The target is a bacterial transcriptional regulator of the TetR/AcrR family, a group of DNA-binding proteins that often respond to small molecules. The binder is a helical miniprotein of 72 residues. Every structure and every effect on binding described here is a computer prediction, with no experimental measurement behind it.

Target sequence: MSSWEQREKFLVDVARRQLRGHKTFDLVRSHLVKASQISKGTVYNHFPSEADLMVAVATAEFQDFLEQAKEDRKSFDDPLWAFLFHHCHRISDVMCDDRFVIVRVMPNPEILSQASESYQTAFNEAFGAYTQWTDELIAEMGEVPGFDRPALVRDFIRGTMINIDDADSTCGDLPVYQQYCYALTHLLGHSDKRIPTQSDLKQWLSMLREAA

Starting binder: SDRFLDRLFSADPKDRLALAREAYERLRRDPRARRNPEVQALLAELKTFLDEDDAADVGISIFAIYQELDRQ

This is the structural model for those sequences.
Amino acid sequence: MSSWEQREKFLVDVARRQLRGHKTFDLVRSHLVKASQISKGTVYNHFPSEADLMVAVATAEFQDFLEQAKEDRKSFDDPLWAFLFHHCHRISDVMCDDRFVIVRVMPNPEILSQASESYQTAFNEAFGAYTQWTDELIAEMGEVPGFDRPALVRDFIRGTMINIDDADSTCGDLPVYQQYCYALTHLLGHSDKRIPTQSDLKQWLSMLREAA
Amino acid sequence: SDRFLDRLFSADPKDRLALAREAYERLRRDPRARRNPEVQALLAELKTFLDEDDAADVGISIFAIYQELDRQ
Repeated sequence: MSSWEQREKFLVDVARRQLRGHKTFDLVRSHLVKASQISKGTVYNHFPSEADLMVAVATAEFQDFLEQAKEDRKSFDDPLWAFLFHHCHRISDVMCDDRFVIVRVMPNPEILSQASESYQTAFNEAFGAYTQWTDELIAEMGEVPGFDRPALVRDFIRGTMINIDDADSTCGDLPVYQQYCYALTHLLGHSDKRIPTQSDLKQWLSMLREAA
Repeated sequence: SDRFLDRLFSADPKDRLALAREAYERLRRDPRARRNPEVQALLAELKTFLDEDDAADVGISIFAIYQELDRQ
């Protein structure tokens, strides 16, 4: 990895940490200069516009979601449970660790078009790879006709991520996780008799927090 | 770890150097670090930045060490 690439990853990591607990993308490059202690010229060379910074952060978020998803998939043979626990993992990052909810701002074609071509390409690649993982896992569960279920699920996940963040639910609020599993399972056209119990979710959350 | 990096990145330059010296001593003794030649090279580099009181470069260096340890 080049020193340019290493510095970019560092700057993006600093930005993601600065955004924890925030409800808007209110971090600008001058904040990043102060927090990183890297010169203004160097930071602005990496991110010539505020859109470049926002898109770079979103790219890292979707890359991380895919990495998380691949690890979560390894923990469960059942593709439905892998999907449900992956999405429980994502909301647990919000409820337990104050992770910034990137879907408040990205994807958004207006914002994306304001970034440089290299950042647009990187974001489209990261977002596309995560979407592909999602669609492949939904197909693996068994196709259920009647609706565009991947689109329904994507819309519901986005709204739920924002609403859970706004509600300030506590980390171990097991009914929140189980209601999410219920809704996702029904949107996918599968039986709610297959969803994890609160005991399953408690065990999973305990193991997840211990490994962290 | 994540908690330590949060402290490091919110610290002013003087406090960052102090935290980085703590991290250096802890990481030197970590068996995972001792077994990894890449981390050993990064630790040697971190030591030079600490000796120079280079607050910016210690941040990048420590970040690189934790990335390498996470890869193991």

The site lies near the target's N-terminus. One helical stretch presents the hydrophobic F10 and V14 among the polar and charged Q6, R7, K9, D13 and R17, with R20 in a loop just beyond. A neighboring patch runs from A35 and S36, in a helix, to Q37 and I38, in a loop.

In the starting complex, the binder's first helix forms salt bridges from D2 and D6 to target R17 and R20. On the same helix, L5 rests against R17, and F9 against F10, V14 and R17. Binder A11, P13 and R16 meet the patch around Q37, while the fifth helix brings I60, F63 and Q67 to the region around target F10 and Q6. Each mutant is made from the running best, initially this design, and compared with it.

The first mutant, F63R, underperforms in silico. Binder F63 lays its ring against target K9, F10 and D13, whereas the arginine version yields no reliable model of the complex. Arginine could in principle pair with D13, but it also replaces a compact ring with a flexible chain and brings positive charge close to K9. Either could explain the setback, and the starting design stays in place.

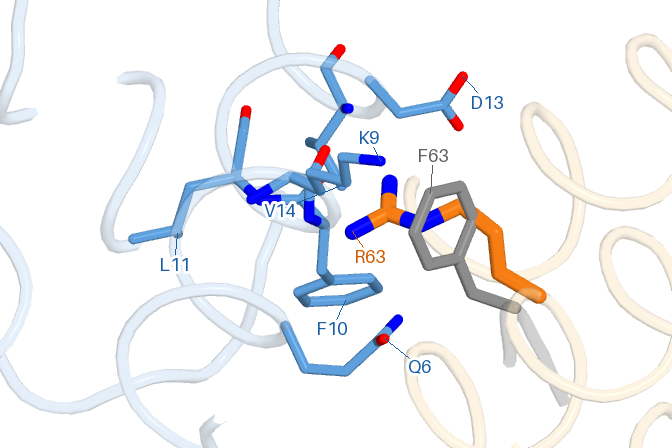
F63R, overlaid on the earlier design's pose near target K9, F10 and D13, with the old side chain in gray, the new one in orange and target residues in blue. Only one of the repeated predictions is pictured each time, with dashes for its possible hydrogen bonds; a bond that most other predictions lack is treated as absent in the text.

The pair F9V and I60V outperforms the starting design by a wide margin in silico. At binder position 9, valine gives up the contact with target F10 but keeps V14 and R17. At position 60, valine stays on F10 and trades I38 for Q6 and R7, while binder A64 also comes to rest on Q6. Both side chains shrink and remain hydrophobic, which may let the two helices settle more comfortably against the target. The gain belongs to the pair, since neither change is tested alone, and both pass into the new running best.

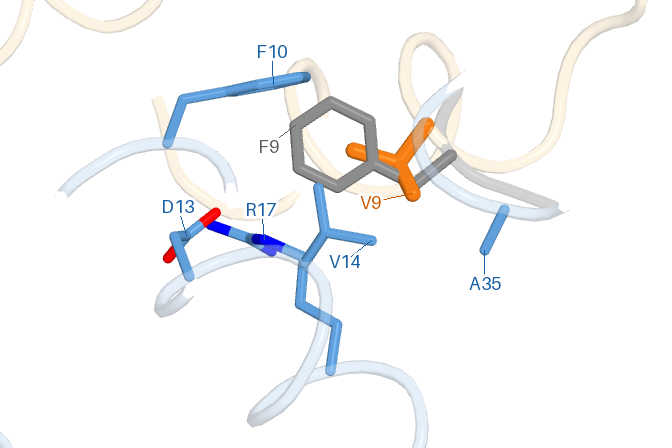
F9V, with target F10, V14 and R17 among the surrounding residues.

With F63H, the mutant outperforms the running best in silico. Histidine touches the same target residues as phenylalanine did, K9, F10 and D13, so the contacts alone do not explain the gain. One reading is that a smaller, polar ring can still lie against F10 while being better suited to two charged neighbors. That also fits the arginine result, where polarity came at the cost of the ring. H63 is carried forward.

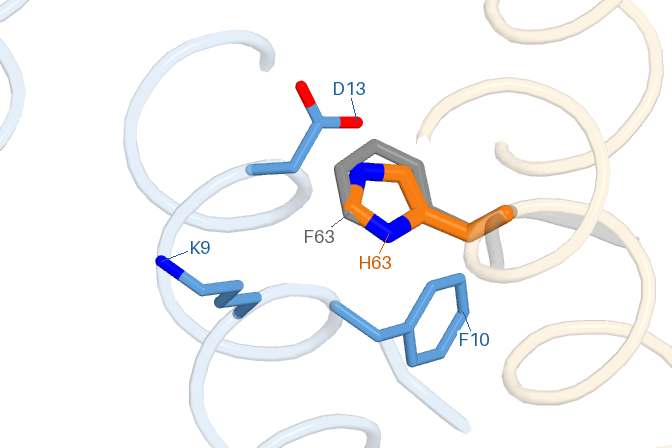
F63H beside target K9, F10 and D13.

Combining D2E, L5D and V9Y gives a mutant that underperforms badly in silico. All three binder positions previously touched target R17, with D2 also reaching R20 and V9 reaching V14, and now no trustworthy bound arrangement emerges. Glutamate keeps the charge at position 2 but lengthens its reach, aspartate puts a charge where leucine supplied a nonpolar surface, and tyrosine restores bulk at position 9. Any of these could be responsible, and none is kept.

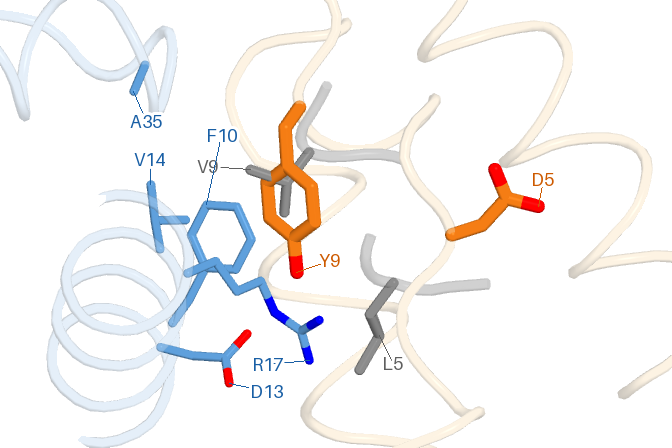
V9Y and L5D, superimposed on the earlier design's pose near target F10, V14 and R17.

D6Q with A55G also underperforms heavily in silico. Binder D6 formed salt bridges with target R17 and R20, but neutral glutamine only grazes R17. Nearby, D2 loses its backbone hydrogen bond to R17 and its salt bridge to R20, and V9 shifts off V14 toward F10 and S36. In the binder loop, glycine drops alanine's faint contact with Q37, although R16 gains a hydrogen bond to that residue. The weakened charge pairing is the likelier cause, but a more flexible loop may contribute too. The running best is unchanged.

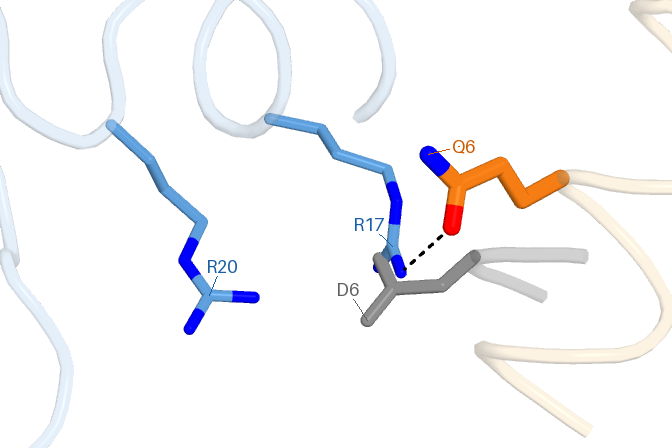
D6Q next to target R17 and R20.

The mutant carrying L5M, L42N and A56G outperforms the running best in silico. Methionine, longer and more flexible than leucine, keeps binder position 5 on target R17 and extends to F10. On the fourth helix, L42 hardly reached target Q6, whereas the amide of N42 forms a hydrogen bond with it. Glycine at 56 exchanges alanine's packing on I38 for light contact with F10, S36, Q37 and I38. Binder A55 now sits against Q37, while A11 loses its backbone hydrogen bond there. The new contacts plausibly outweigh the losses, though no single change can claim the credit. All three join the running best.

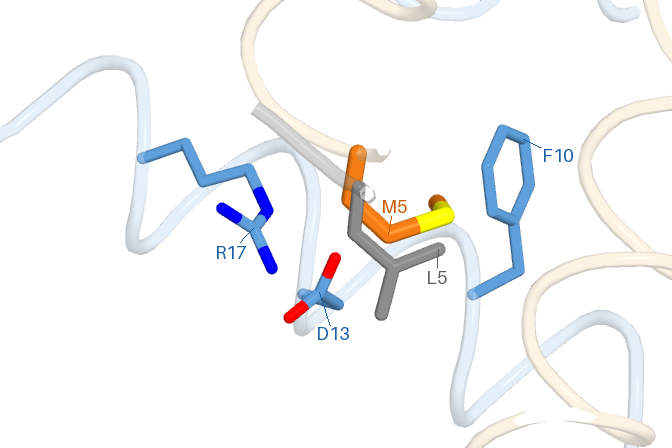
L5M with target F10, D13 and R17.

E45K together with A55P performs on a par with the running best in silico. Binder E45 only brushed target S3 and Q6, and lysine forms hydrogen bonds with both. Proline at 55 lies against Q37 as alanine did. Extra hydrogen bonds need not improve predicted binding, perhaps because a flexible, exposed side chain does nearly as well with water. Neither change is adopted.

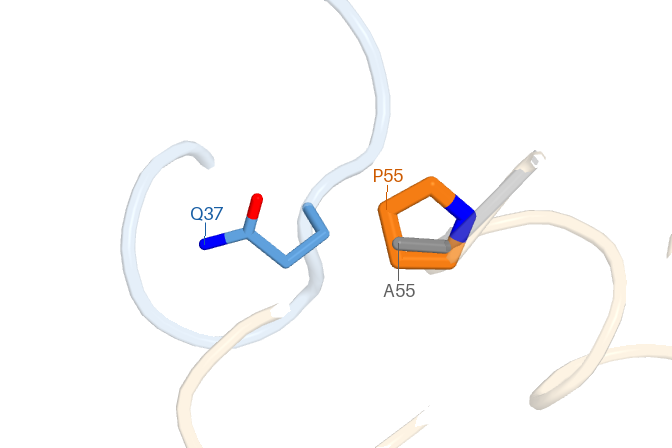
A55P beside target Q37.

A large drop follows M5L and V60L, which underperform the running best in silico. Returning binder position 5 to leucine keeps target R17 but forfeits F10. Leucine at 60 holds R7 and F10 but loses Q6. The effects spread further, as N42 loses its hydrogen bond to Q6, A64 leaves Q6 and A55 leaves Q37. Since L5 served in earlier running bests, suspicion falls mainly on the larger side chain at 60, which may prop the binder away from the surface. M5 and V60 remain.

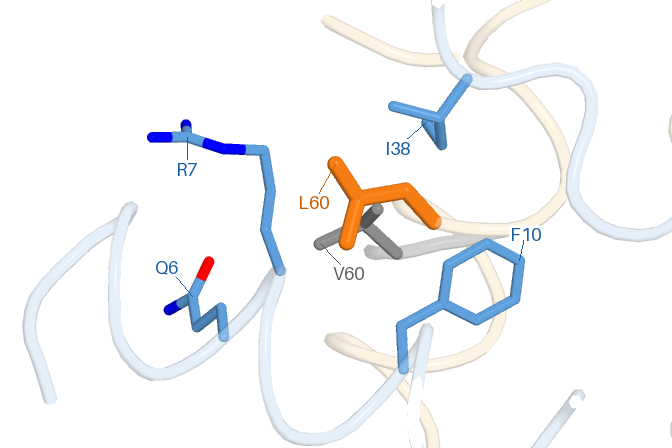
V60L among target Q6, R7, F10 and I38.

The combination of F4L, E45K and A55P roughly matches the running best in silico. Binder position 4 has no lasting contact with the target as either phenylalanine or leucine. K45 again bonds to target S3 and Q6, and P55 again rests on Q37. This repeats the earlier neutral result and suggests that position 4 tolerates a smaller hydrophobic residue. The running best stays as it is.

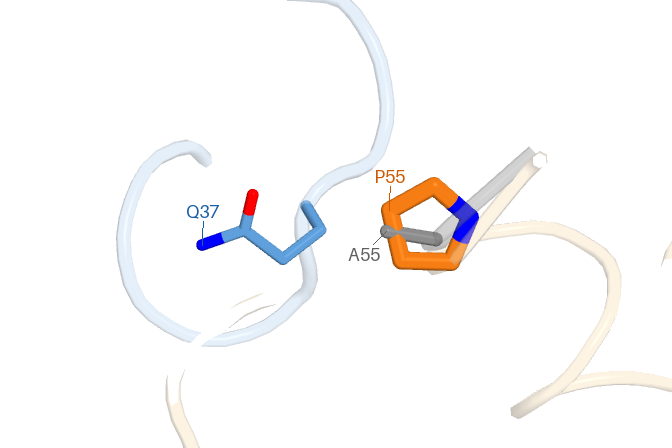
A55P and its target neighbor Q37.

When G56A is paired with V60L, the mutant underperforms sharply in silico. Alanine at binder position 56 lightly touches target S36, Q37 and I38 but no longer F10, and L60 once more loses Q6. The N42 hydrogen bond to Q6 and the A55 contact with Q37 disappear again, and M5, though still present, comes off F10. Two mutants sharing V60L now show similar damage, which supports the idea that leucine fits poorly here. Each also reverses another change, however, so its effect is not isolated. Both changes are discarded.

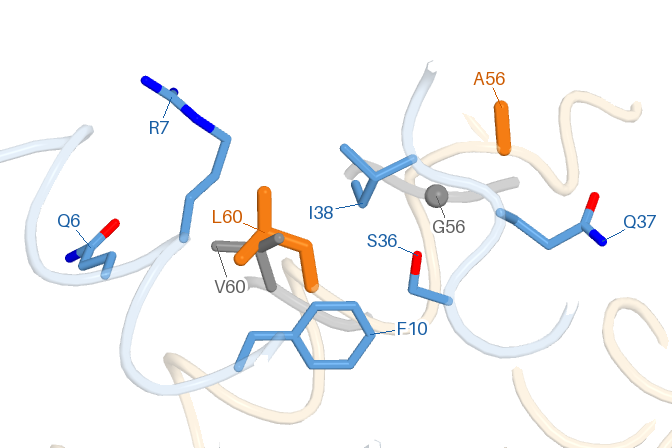
V60L and G56A with target Q6, R7, F10, S36, Q37 and I38.

S10A, E22T and A55P leave performance in silico about level with the running best. Binder positions 10 and 22, on the first and second helices, make no persistent contact with the target before or after, and proline preserves the contact with Q37. With the interface so little altered, a neutral outcome is unsurprising. These changes are not carried forward.

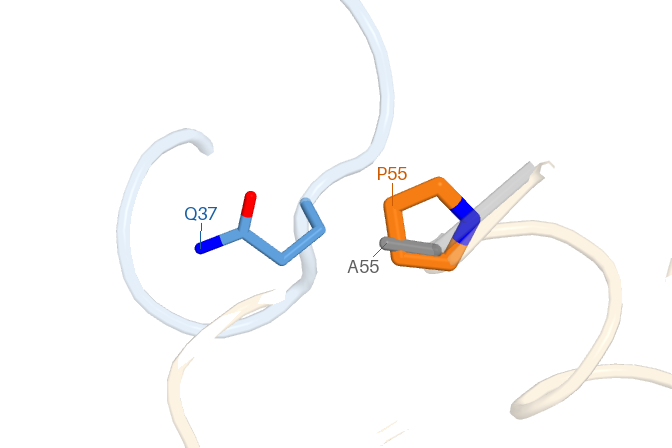
A55P against target Q37.

The mutant with D2S and G56P underperforms in silico. Serine at binder position 2 keeps the backbone hydrogen bond to target R17 and makes another hydrogen bond to it, but without a charge it cannot form the salt bridges to R17 and R20. Proline at 56 loses glycine's light contacts, and A55 comes off Q37 as A11 regains its backbone hydrogen bond there. The missing charge, a stiffened backbone at the start of the fifth helix, or both could account for the decline. D2 and G56 are retained.

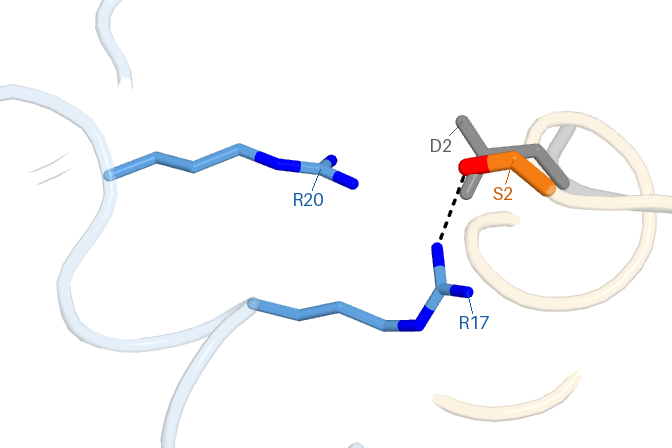
D2S near target R17 and R20.

Together, D6K, R16M and E45N underperform severely in silico. No dependable pose is found, so only the earlier contacts can guide the explanation. Lysine puts a positive charge where binder D6 paired with target R17 and R20. Methionine cannot replace the hydrogen bonds from binder R16 to the backbone of target A35 and S36. E45 had only marginal contact with S3 and Q6, which makes the other two changes the stronger suspects. The running best stands.

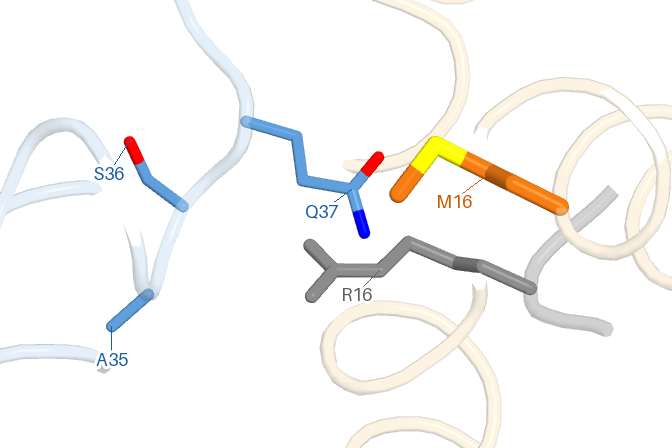
R16M by target A35, S36 and Q37.

For V9Y, A55E and G56P, the result is a mutant that underperforms by a long way in silico. Binder V9 sat against target V14, A55 against Q37 and G56 close to the surface around them, but the new complex cannot be modelled with confidence. Both mutants containing Y9 lose a reliable pose, consistent with limited room near V14. Yet G56P also appeared in an underperforming mutant, and A55E adds a charge at a packing contact, so the cause remains open. Nothing is kept.

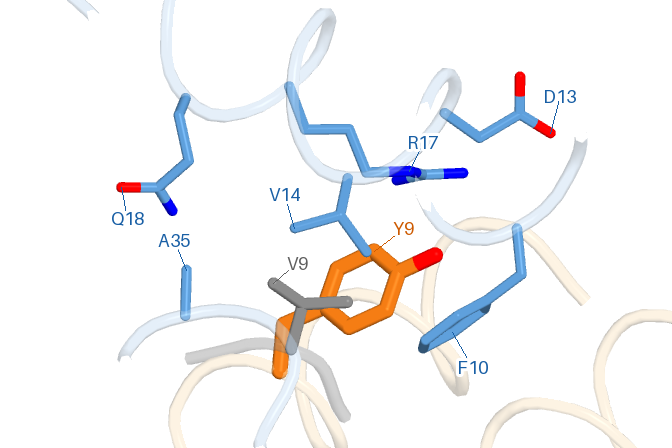
V9Y amid target F10, V14, R17 and neighboring residues.

A33V, K47R and A55P prove about equal to the running best in silico. Binder positions 33 and 47, on the third and fourth helices, have no sustained contact with the target in either form, and P55 again packs against Q37. Proline at 55 thus appears tolerated in several settings without offering an advantage, and the running best is unchanged.

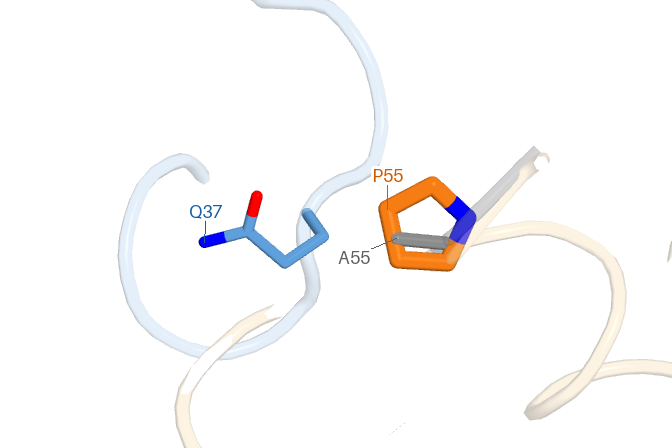
A55P alongside target Q37.

The best design overall carries L5M, F9V, L42N, A56G, I60V and F63H. It far outperforms the starting design in silico, and its interface is predicted with confidence.

Final binder: SDRFMDRLVSADPKDRLALAREAYERLRRDPRARRNPEVQANLAELKTFLDEDDAGDVGVSIHAIYQELDRQ

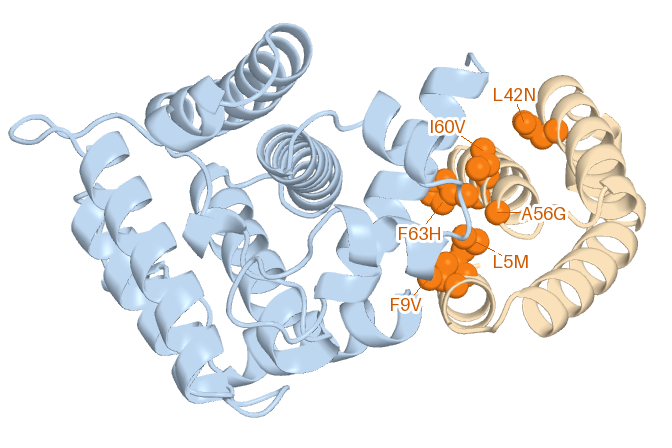
The whole final complex, with the target in pale blue, the binder in pale orange and the side chains that differ from the start as orange spheres.

The predictions favor a binder that meets target R17 and R20 with negative charge, here aspartates at positions 2 and 6, and covers F10 and V14 with modestly sized hydrophobic side chains. Valines at 9 and 60 and a flexible methionine at 5 fill that role, although each arrived with other changes. The clearest single preference is at 63, where histidine's polar ring does better than phenylalanine or arginine against target K9, F10 and D13.

Around this core, the favored design meets target Q6 with N42, V60 and A64. It holds the patch from A35 to Q37 through the hydrogen bonds of R16 and the packing of P13 and A55, with glycine at 56 lying close to the surface. Position 55 accepts proline as well as alanine, and the changes tried away from the interface make little difference. The predictions argue against arginine at 63 and, less directly because the changes came in groups, against removing or reversing the charges at 2 and 6, tyrosine at 9, leucine at 60 and proline at 56.